Nanobody variants against an Actinomycetota dephospho-CoA kinase

Target, dephospho-CoA kinase: MFVAGLTGGIGSGKTTFASLLAERGAQIIDADALGRNALRPDQPTWHSVVGQFGDAILQANSLDIDRKRLAAIVFSEPNKLAALNAIVHPVIIKGIADHLERLANTGEIVVLDAALIAELGLEASLDALIAVTAANRVRKERLQRARDMDPLDIEARMNAQMDPEEVAARADIVVRNDGTFEDLVTEADRVWAELEELRDSKQPS

Starting nanobody: QLQLVESGGGLVQAGGSMRLSCAASRNINFIYMGWHRQAPGKQRELVAKIGNDKTYYADSVKGRFTISRDNTKNTVYLQMNSLKVEDTAVYYCAARFFGGREPYWGQGTQVTVSS

Computed backbone of the complex, before any changes:
């Protein structure tokens, strides 16, 4: 098993690049799916979250948690966010651990969100770090087209993130997504071949 | 670097109980945790191992020993019940990353079972 962390700032195209690696055979661990599954009404985690935050977080006439409402409650509230994370993170970690243990003695290449792994304190579990970067101009244009962010908010979030050149300097593999989708496909071919080579040079345990 | 610190060893009478603890210097998620032992003049042997959910026990300890982990405390435990003189050994905590090659070892703790 070879475990790659994938990182990229907002508007970098990280999610698209992950999909291109998946098409080539990468095992993508979807942390968002693990989080959504943990919050289903048939899960113990659902009871803990509803107990902590109250029924106000539920969708109208439903047992389903309104994830946007929950996110709004914990937004800019460090103690509430910490309380939510203390409930949810153990379940996400267990889901990741289950996947990694199943794949441990295989030749599979696993791709994980590097920012999530760092948040969980599990960076030493990564065999390599892949950074997807784009010029700030390109990132801003992509985010403005999405129509879900105010330009001042985009600028603030981009400025709060680490400089793309600092991210690239720390990564083992750098992907510059400044061009077309076909340019990104070419990068996916290159990176996949590099990951296969790195995996093959890693001794089995 | 991962550091492992064992505690809880010592002298116990046959039929008695003892709990070993191993504190890790970092988060133990995605790591096989385990206990090995080495009696004088014998090779080091696996006693118990715990992955994410699954446990393994050597036949000589099955039903008497229980391994458990507390990921919030970065600690693994070995509960040893119905101890026998044959259980006398140095007990080593071991850790190995999922897909990793070489285990990390603790310093070892002496367990002596007297008749």
């Amino acid at each position: 098993m070879f475990v790659a962390g994938l990182t990229g700032g907002i508007g970098s195209g990280k999610t698209t690049f992950a999909s291109l690696l998946a098409e080539r055979g990468a095992q993508i661990i979807d942390a968002d799916a693990l989080g959504r599954n943990a919050l289903r009404p048939d899960q113990p985690t659902w009871h803990s979250v509803v107990g902590q935050f109250g029924d106000a977080i539920l969708q109208a006439n439903s047992l389903d948690i309104d994830r946007k409402r929950l996110a709004a409650i914990v937004f800019s509230e460090p103690n509430k966010l910490a309380a939510l994370n203390a409930i949810v993170h153990p379940v996400i970690i267990k889901g990741i651990a289950d996947h990694l243990e199943r794949l441990a003695n295989t030749g599979e290449i696993v791709v994980l969100d590097a920012a999530l792994i760092a948040e969980l304190g599990l960076e030493a579990s990564l065999d390599a770090l892949i950074a997807v970067t784009a010029a700030n101009r390109v990132r801003k244009e992509r985010l403005q087209r999405a129509r879900d962010m105010d330009p001042l908010d985009i600028e603030a979030r981009m400025n709060a993130q680490m400089d793309p050149e600092e991210v690239a300097a720390r990564a083992d593999i750098v992907v510059r997504n400044d061009g077309t989708f076909e340019d990104l496909v070419t990068e996916a071919d290159r990176v996949w071949a590099e990951l296969e080579e790195l995996r093959d040079s890693k001794q089995p345990s | 670097q991962l550091q492992l610190v064992e505690s809880g060893g010592g002298l116990v009478q046959a039929g008695g109980s003892m709990r070993l603890s191993c504190a890790a210097s970092r988060n133990i998620n995605f790591i096989y945790m385990g206990w090995h032992r080495q009696a004088p003049g014998k090779q080091r042997e696996l006693v118990a191992k715990i992955g994410n959910d699954k446990t393994y026990y050597a036949d000589s300890v099955k039903g008497r020993f229980t391994i458990s982990r507390d990921n919030t405390k970065n600690t693994v435990y070995l509960q040893m019940n119905s101890l026998k003189v044959e259980d006398t050994a140095v007990y080593y905590c071991a850790a190995r990353f999922f897909g990793g090659r070489e285990p990390y070892w603790g310093q070892g703790t002496q367990v002596t079972v007297s008749s």

The site is largely helical. Target residues I93, I96, A97, L100 and L122 form a hydrophobic patch, bordered by the charged K94, D98 and E101. The nanobody covers the patch with CDR1 and part of CDR3, while CDR2 meets the charged border. CDR3 also reaches the target's C-terminal tail. Residues are numbered sequentially along each chain, not by an antibody scheme.

Every structure and binding effect described here is computed rather than measured. Each variant is built on and compared with the baseline, the best design so far.

(1) G100E replaces a CDR3 glycine that only grazes the target's S205. The variant ranks far lower than the baseline and is dropped. No reliable bound structure emerges, so the cause is uncertain, but the loop may need glycine's flexibility or small size.

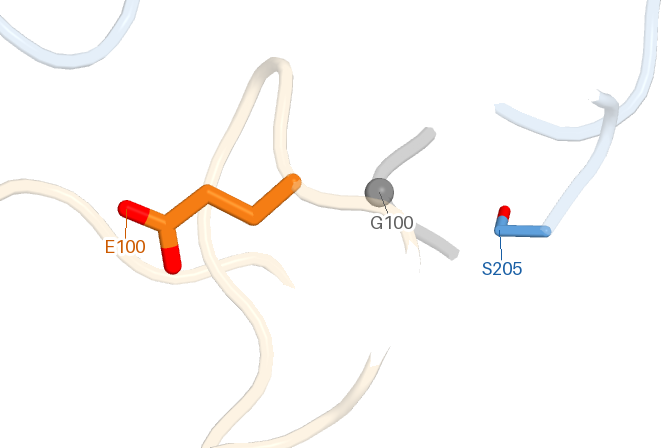
G100E overlaid on the baseline pose near target S205, with the old side chain gray, the new one orange and target residues blue. Dashes in these pictures mark polar contacts in a single prediction; a bond that most other predictions lack is treated as absent in the text.

(2) N52G removes a CDR2 side chain. The asparagine rests against target A97 and hydrogen-bonds to D98, to the backbone of K94 and, through its own backbone, to E101. Predicted binding is much weaker, and N52 stays. The variant cannot be placed with confidence, plausibly because those side-chain bonds anchor CDR2 to the helix.

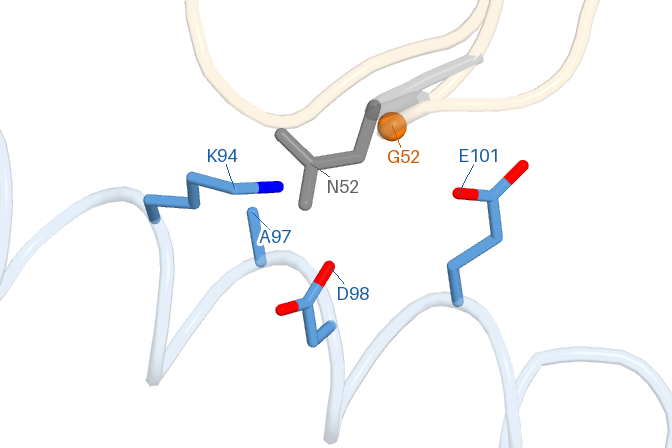
N52G overlaid on the baseline pose, with target K94, A97, D98 and E101.

(3) N27V puts a hydrophobic residue in CDR1, where asparagine lies against target L122. The result is a large predicted loss, and the baseline stands. The binding mode is unresolved. Although valine seems a natural partner for leucine, its branching near the backbone may disturb the loop.

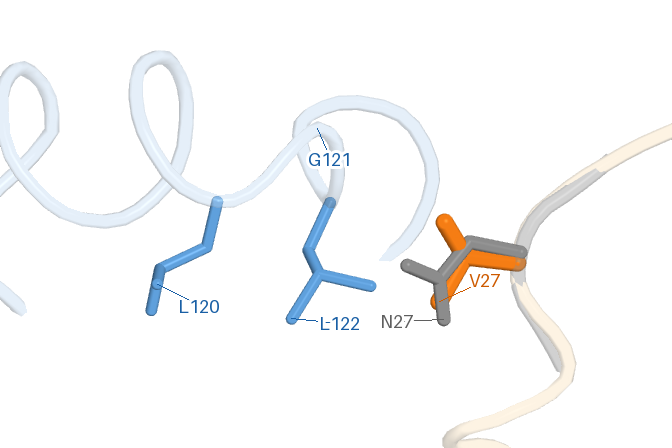
N27V overlaid on the baseline pose, with target L120, G121 and L122.

(4) D53I replaces a CDR2 aspartate that forms a salt bridge with target K94 but also sits near the negative D98. It underperforms badly in silico and is discarded. No dependable complex is obtained. Losing the polar link to K94 probably costs more than relieving the repulsion returns.

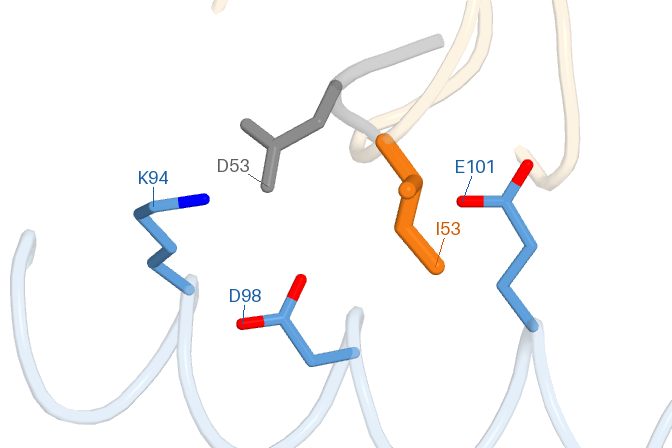
D53I overlaid on the baseline pose, with target K94, D98 and E101.

(5) N29P alters a CDR1 residue in contact with target I93 and L122. The change is predicted to impair binding and is not kept. Its new contacts are uncertain, but proline restricts the backbone and lacks an amide hydrogen, either of which could distort CDR1.

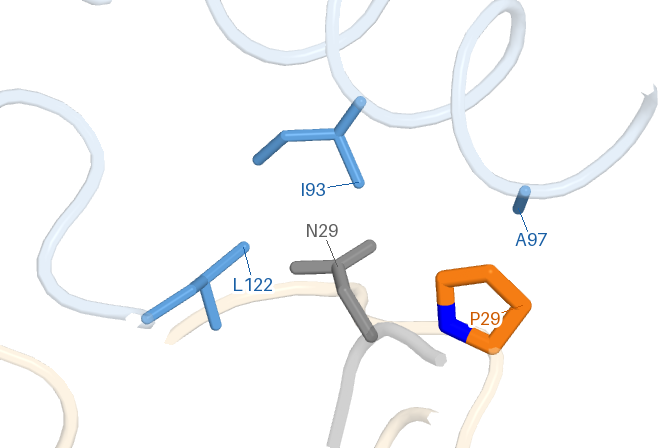
N29P with target I93, A97 and L122.

(6) I31Y enlarges a CDR1 residue that has no consistent contact with the target. The variant ranks higher and becomes the baseline. Y31 also stays clear of the target, but contacts appear elsewhere: binder N27 hydrogen-bonds to the backbone of target L120, and binder F30 and F97 meet target I117 and S125, respectively. The tyrosine may act indirectly, by adjusting how the loops sit.

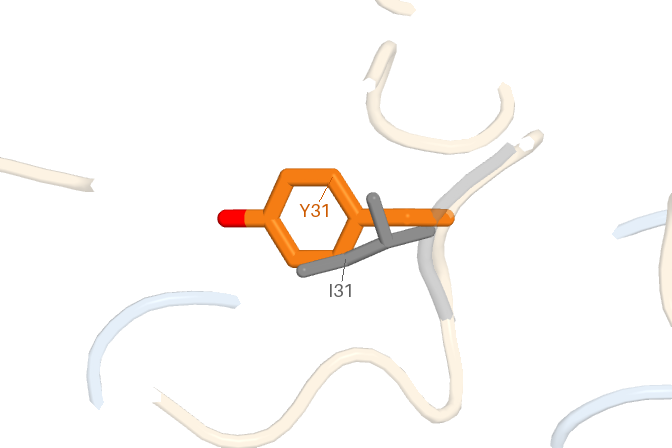
I31Y, with no target residue close enough to be drawn.

(7) R26L and R101S remove two positive charges from the binder. R26 in CDR1 makes no lasting target contact, and R101 in CDR3 only brushes the target's tail from K202 to S205. Predicted binding is essentially unchanged, and neither change is adopted. L26 remains out of contact and S101 just reaches S205, suggesting that both positions are peripheral.

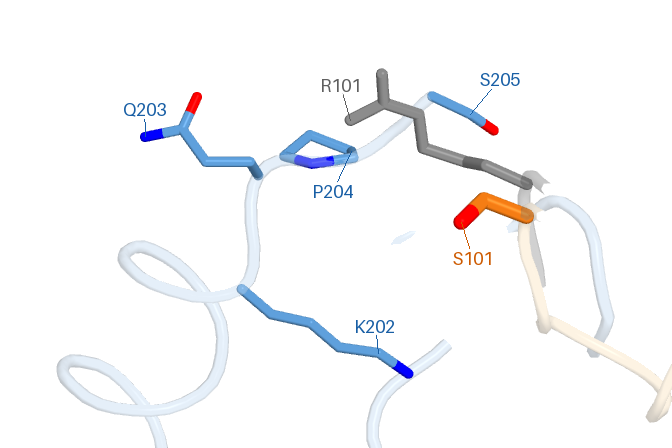
R101S with target K202, Q203, P204 and S205.

(8) N52D puts a charge on the CDR2 residue that hydrogen-bonds to target D98 and, by its backbone, to E101. This brings a predicted loss, so asparagine remains. D52 keeps the backbone bond, touches target A97 and gains a salt bridge to K94, but lies close to both D98 and E101. Repulsion from these acids likely outweighs the new ion pair.

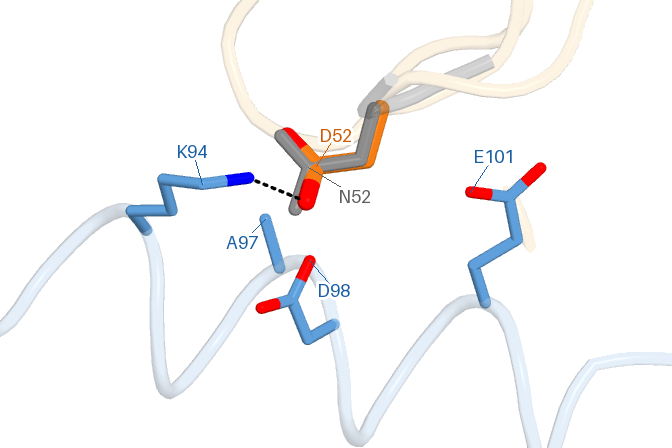
N52D with target K94, A97, D98 and E101.

(9) D53Y and F98H replace the CDR2 aspartate paired with target K94 and the CDR3 phenylalanine lying across target A97, L100 and E101. The variant underperforms in silico and is set aside. Y53 hydrogen-bonds to K94, D98 and, through its backbone, E101, while H98 no longer reaches A97. Elsewhere, binder F30 and N52 gain contacts as N27 and Y32 lose theirs. The missing salt bridge or the more polar ring at 98 could be responsible, and the two cannot be separated.

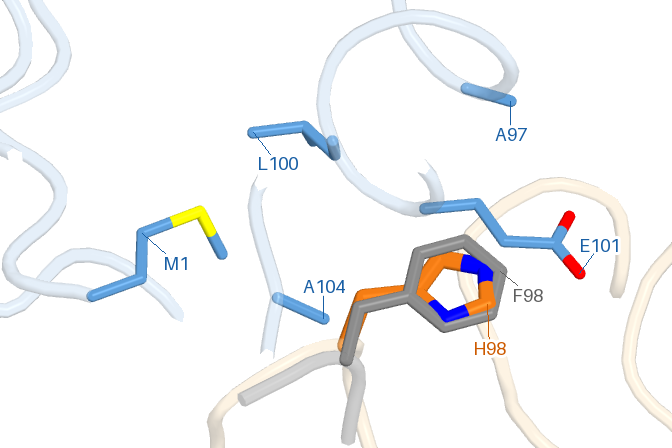
F98H with target M1, A97, L100, E101 and A104.

(10) F97I trades a CDR3 aromatic ring, which touches target V3 and S125, for a smaller aliphatic group. It is predicted to improve binding and joins I31Y in the baseline. I97 retains only the S125 contact, so added contacts do not explain the gain. The smaller side chain may simply fit more easily.

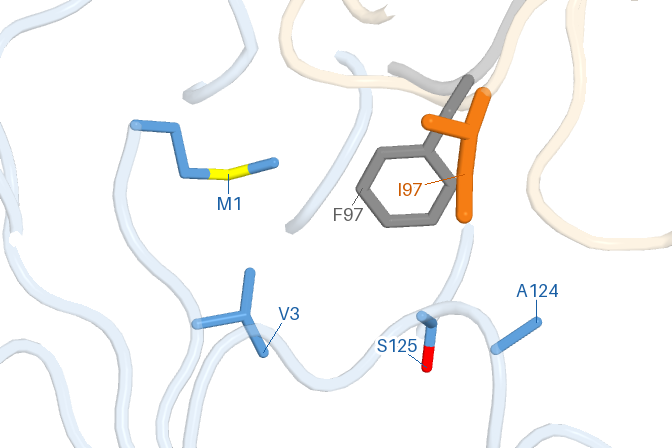
F97I with target M1, V3, A124 and S125.

(11) Y56D and I97L change a CDR2 tyrosine with no persistent target contact and the CDR3 isoleucine beside target S125. The pair outperforms the baseline in silico, and both are carried forward. D56 stays off the interface, and L97 shifts to target A124. Binder F30 exchanges target I117 for I93, while binder N27 loses its contacts with L120 and L122. The loops may settle better on the patch, but neither change can be credited alone.

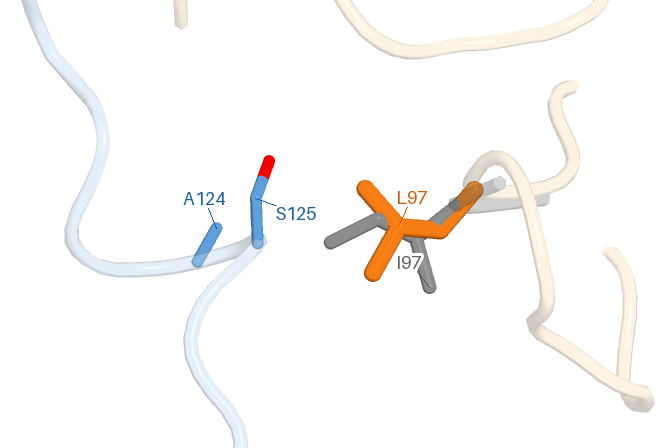
I97L with target A124 and S125.

(12) F98V shrinks the CDR3 side chain that covers target A97, L100 and E101. The predicted loss is large, and F98 is retained. No convincing bound arrangement is found. Valine is probably too short to span this face of the helix, so hydrophobicity alone seems insufficient.

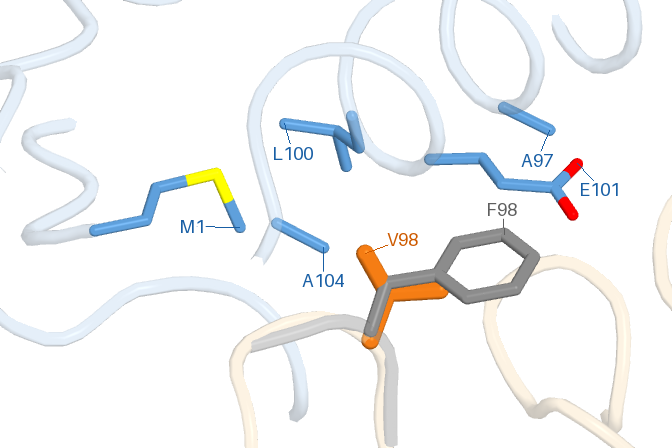
F98V overlaid on the baseline pose, with target M1, A97, L100, E101 and A104.

(13) F30L and G99Y alter CDR1 and CDR3 together. F30 nestles among target I93, I96, A97, L100 and L122, whereas G99 only skims target M1, A104 and K202. The variant ranks about level with the baseline, which is kept. L30 contacts A97, L100, L120 and L122. Y99 lies against target M1, V3, L100 and S125, hydrogen-bonding to S125 and, by its backbone, to K202. The tyrosine's contacts may offset a cost of the smaller leucine, or both changes may be nearly neutral.

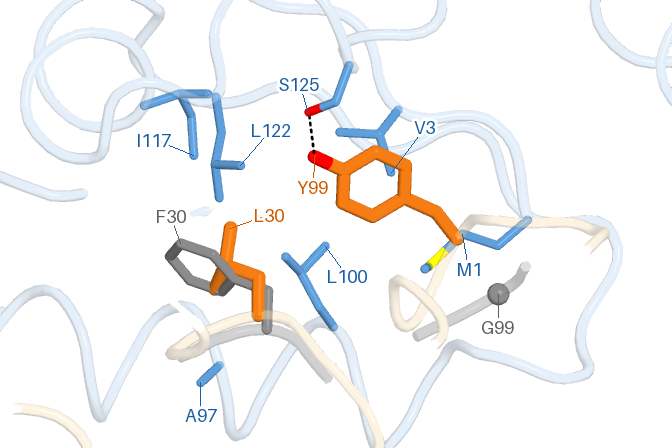
F30L and G99Y with target M1, V3, A97, L100, I117, L122 and S125.

(14) L97G removes the CDR3 side chain resting on target A124. Predicted binding is far weaker, and leucine stays. G97 has no stable target contact, and binder F30 loses target I93 while picking up S125. A hydrophobic side chain here probably both touches the target and steadies the loop next to binder F98.

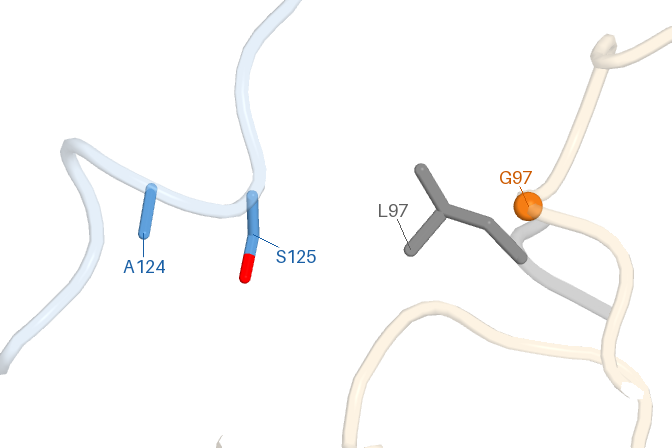
L97G with target A124 and S125.

(15) N29D and G99K introduce charges at a CDR1 residue touching target I93 and at the CDR3 glycine near target M1, A104 and K202. The variant ranks much lower and is not adopted. Its placement on the target is unclear. Either charge could be costly near hydrophobic surface, and lysine might also repel K202, but neither change is tested alone.

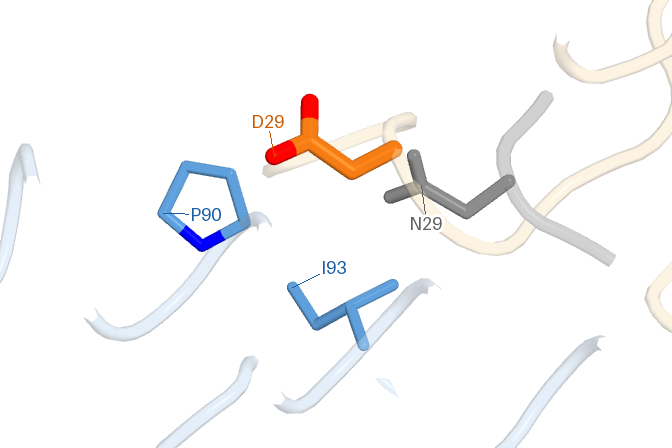
N29D with target P90 and I93.

(16) F30I replaces the CDR1 ring seated among target I93, I96, A97, L100 and L122. It is predicted to impair binding severely, and the baseline is unchanged. No well-defined complex results. Since leucine is tolerated here alongside G99Y, the problem may be isoleucine's branching near the backbone, or the lack of a compensating tyrosine.

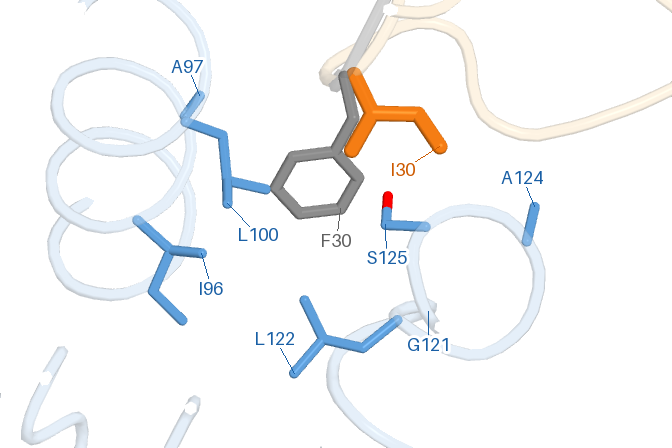
F30I overlaid on the baseline pose, with target residues including I96, A97, L100 and L122.

The best design overall is variant 11. It carries I31Y, Y56D and F97L relative to the start, ranks far higher than the start, and has a confidently predicted interface.

Final nanobody: QLQLVESGGGLVQAGGSMRLSCAASRNINFYYMGWHRQAPGKQRELVAKIGNDKTDYADSVKGRFTISRDNTKNTVYLQMNSLKVEDTAVYYCAARLFGGREPYWGQGTQVTVSS

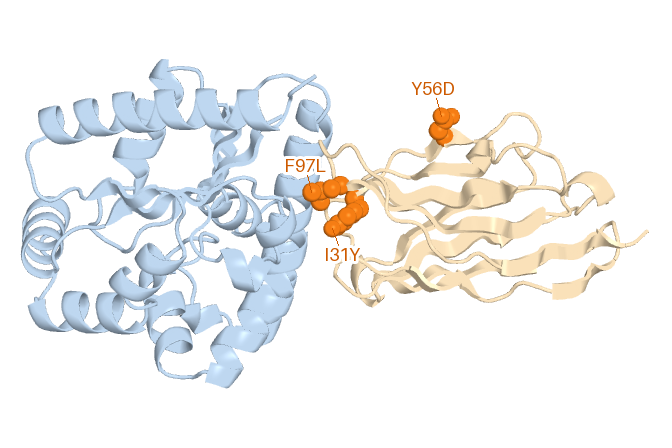
The final complex, with the target pale blue, the binder pale orange and side chains that differ from the start as orange spheres.

The predictions favor a binder that covers the target's hydrophobic patch with large nonpolar side chains and meets its charged border with polar ones. Binder F30 and F98 carry the hydrophobic contact around target A97 and L100, flanked by binder N29 on target I93 and binder Y32 on target E101. At binder position 97, a medium aliphatic residue is preferred to phenylalanine or glycine. In CDR2, the favored pairing is a neutral hydrogen-bonding asparagine at 52 and an aspartate at 53 facing target K94. Tyrosine at 31 helps without direct contact, while D56 is supported only in combination with L97.

The predictions disfavor valine or isoleucine in place of the binder's N27, F30, D53 or F98, as tried in N27V, F30I, D53I and F98V. They also argue against glycine at 52 or 97, proline at 29, and a negative charge at 52 near target D98 and E101. Binder G100 is best left alone despite its slight contact, and extra contacts do not by themselves mean stronger predicted binding.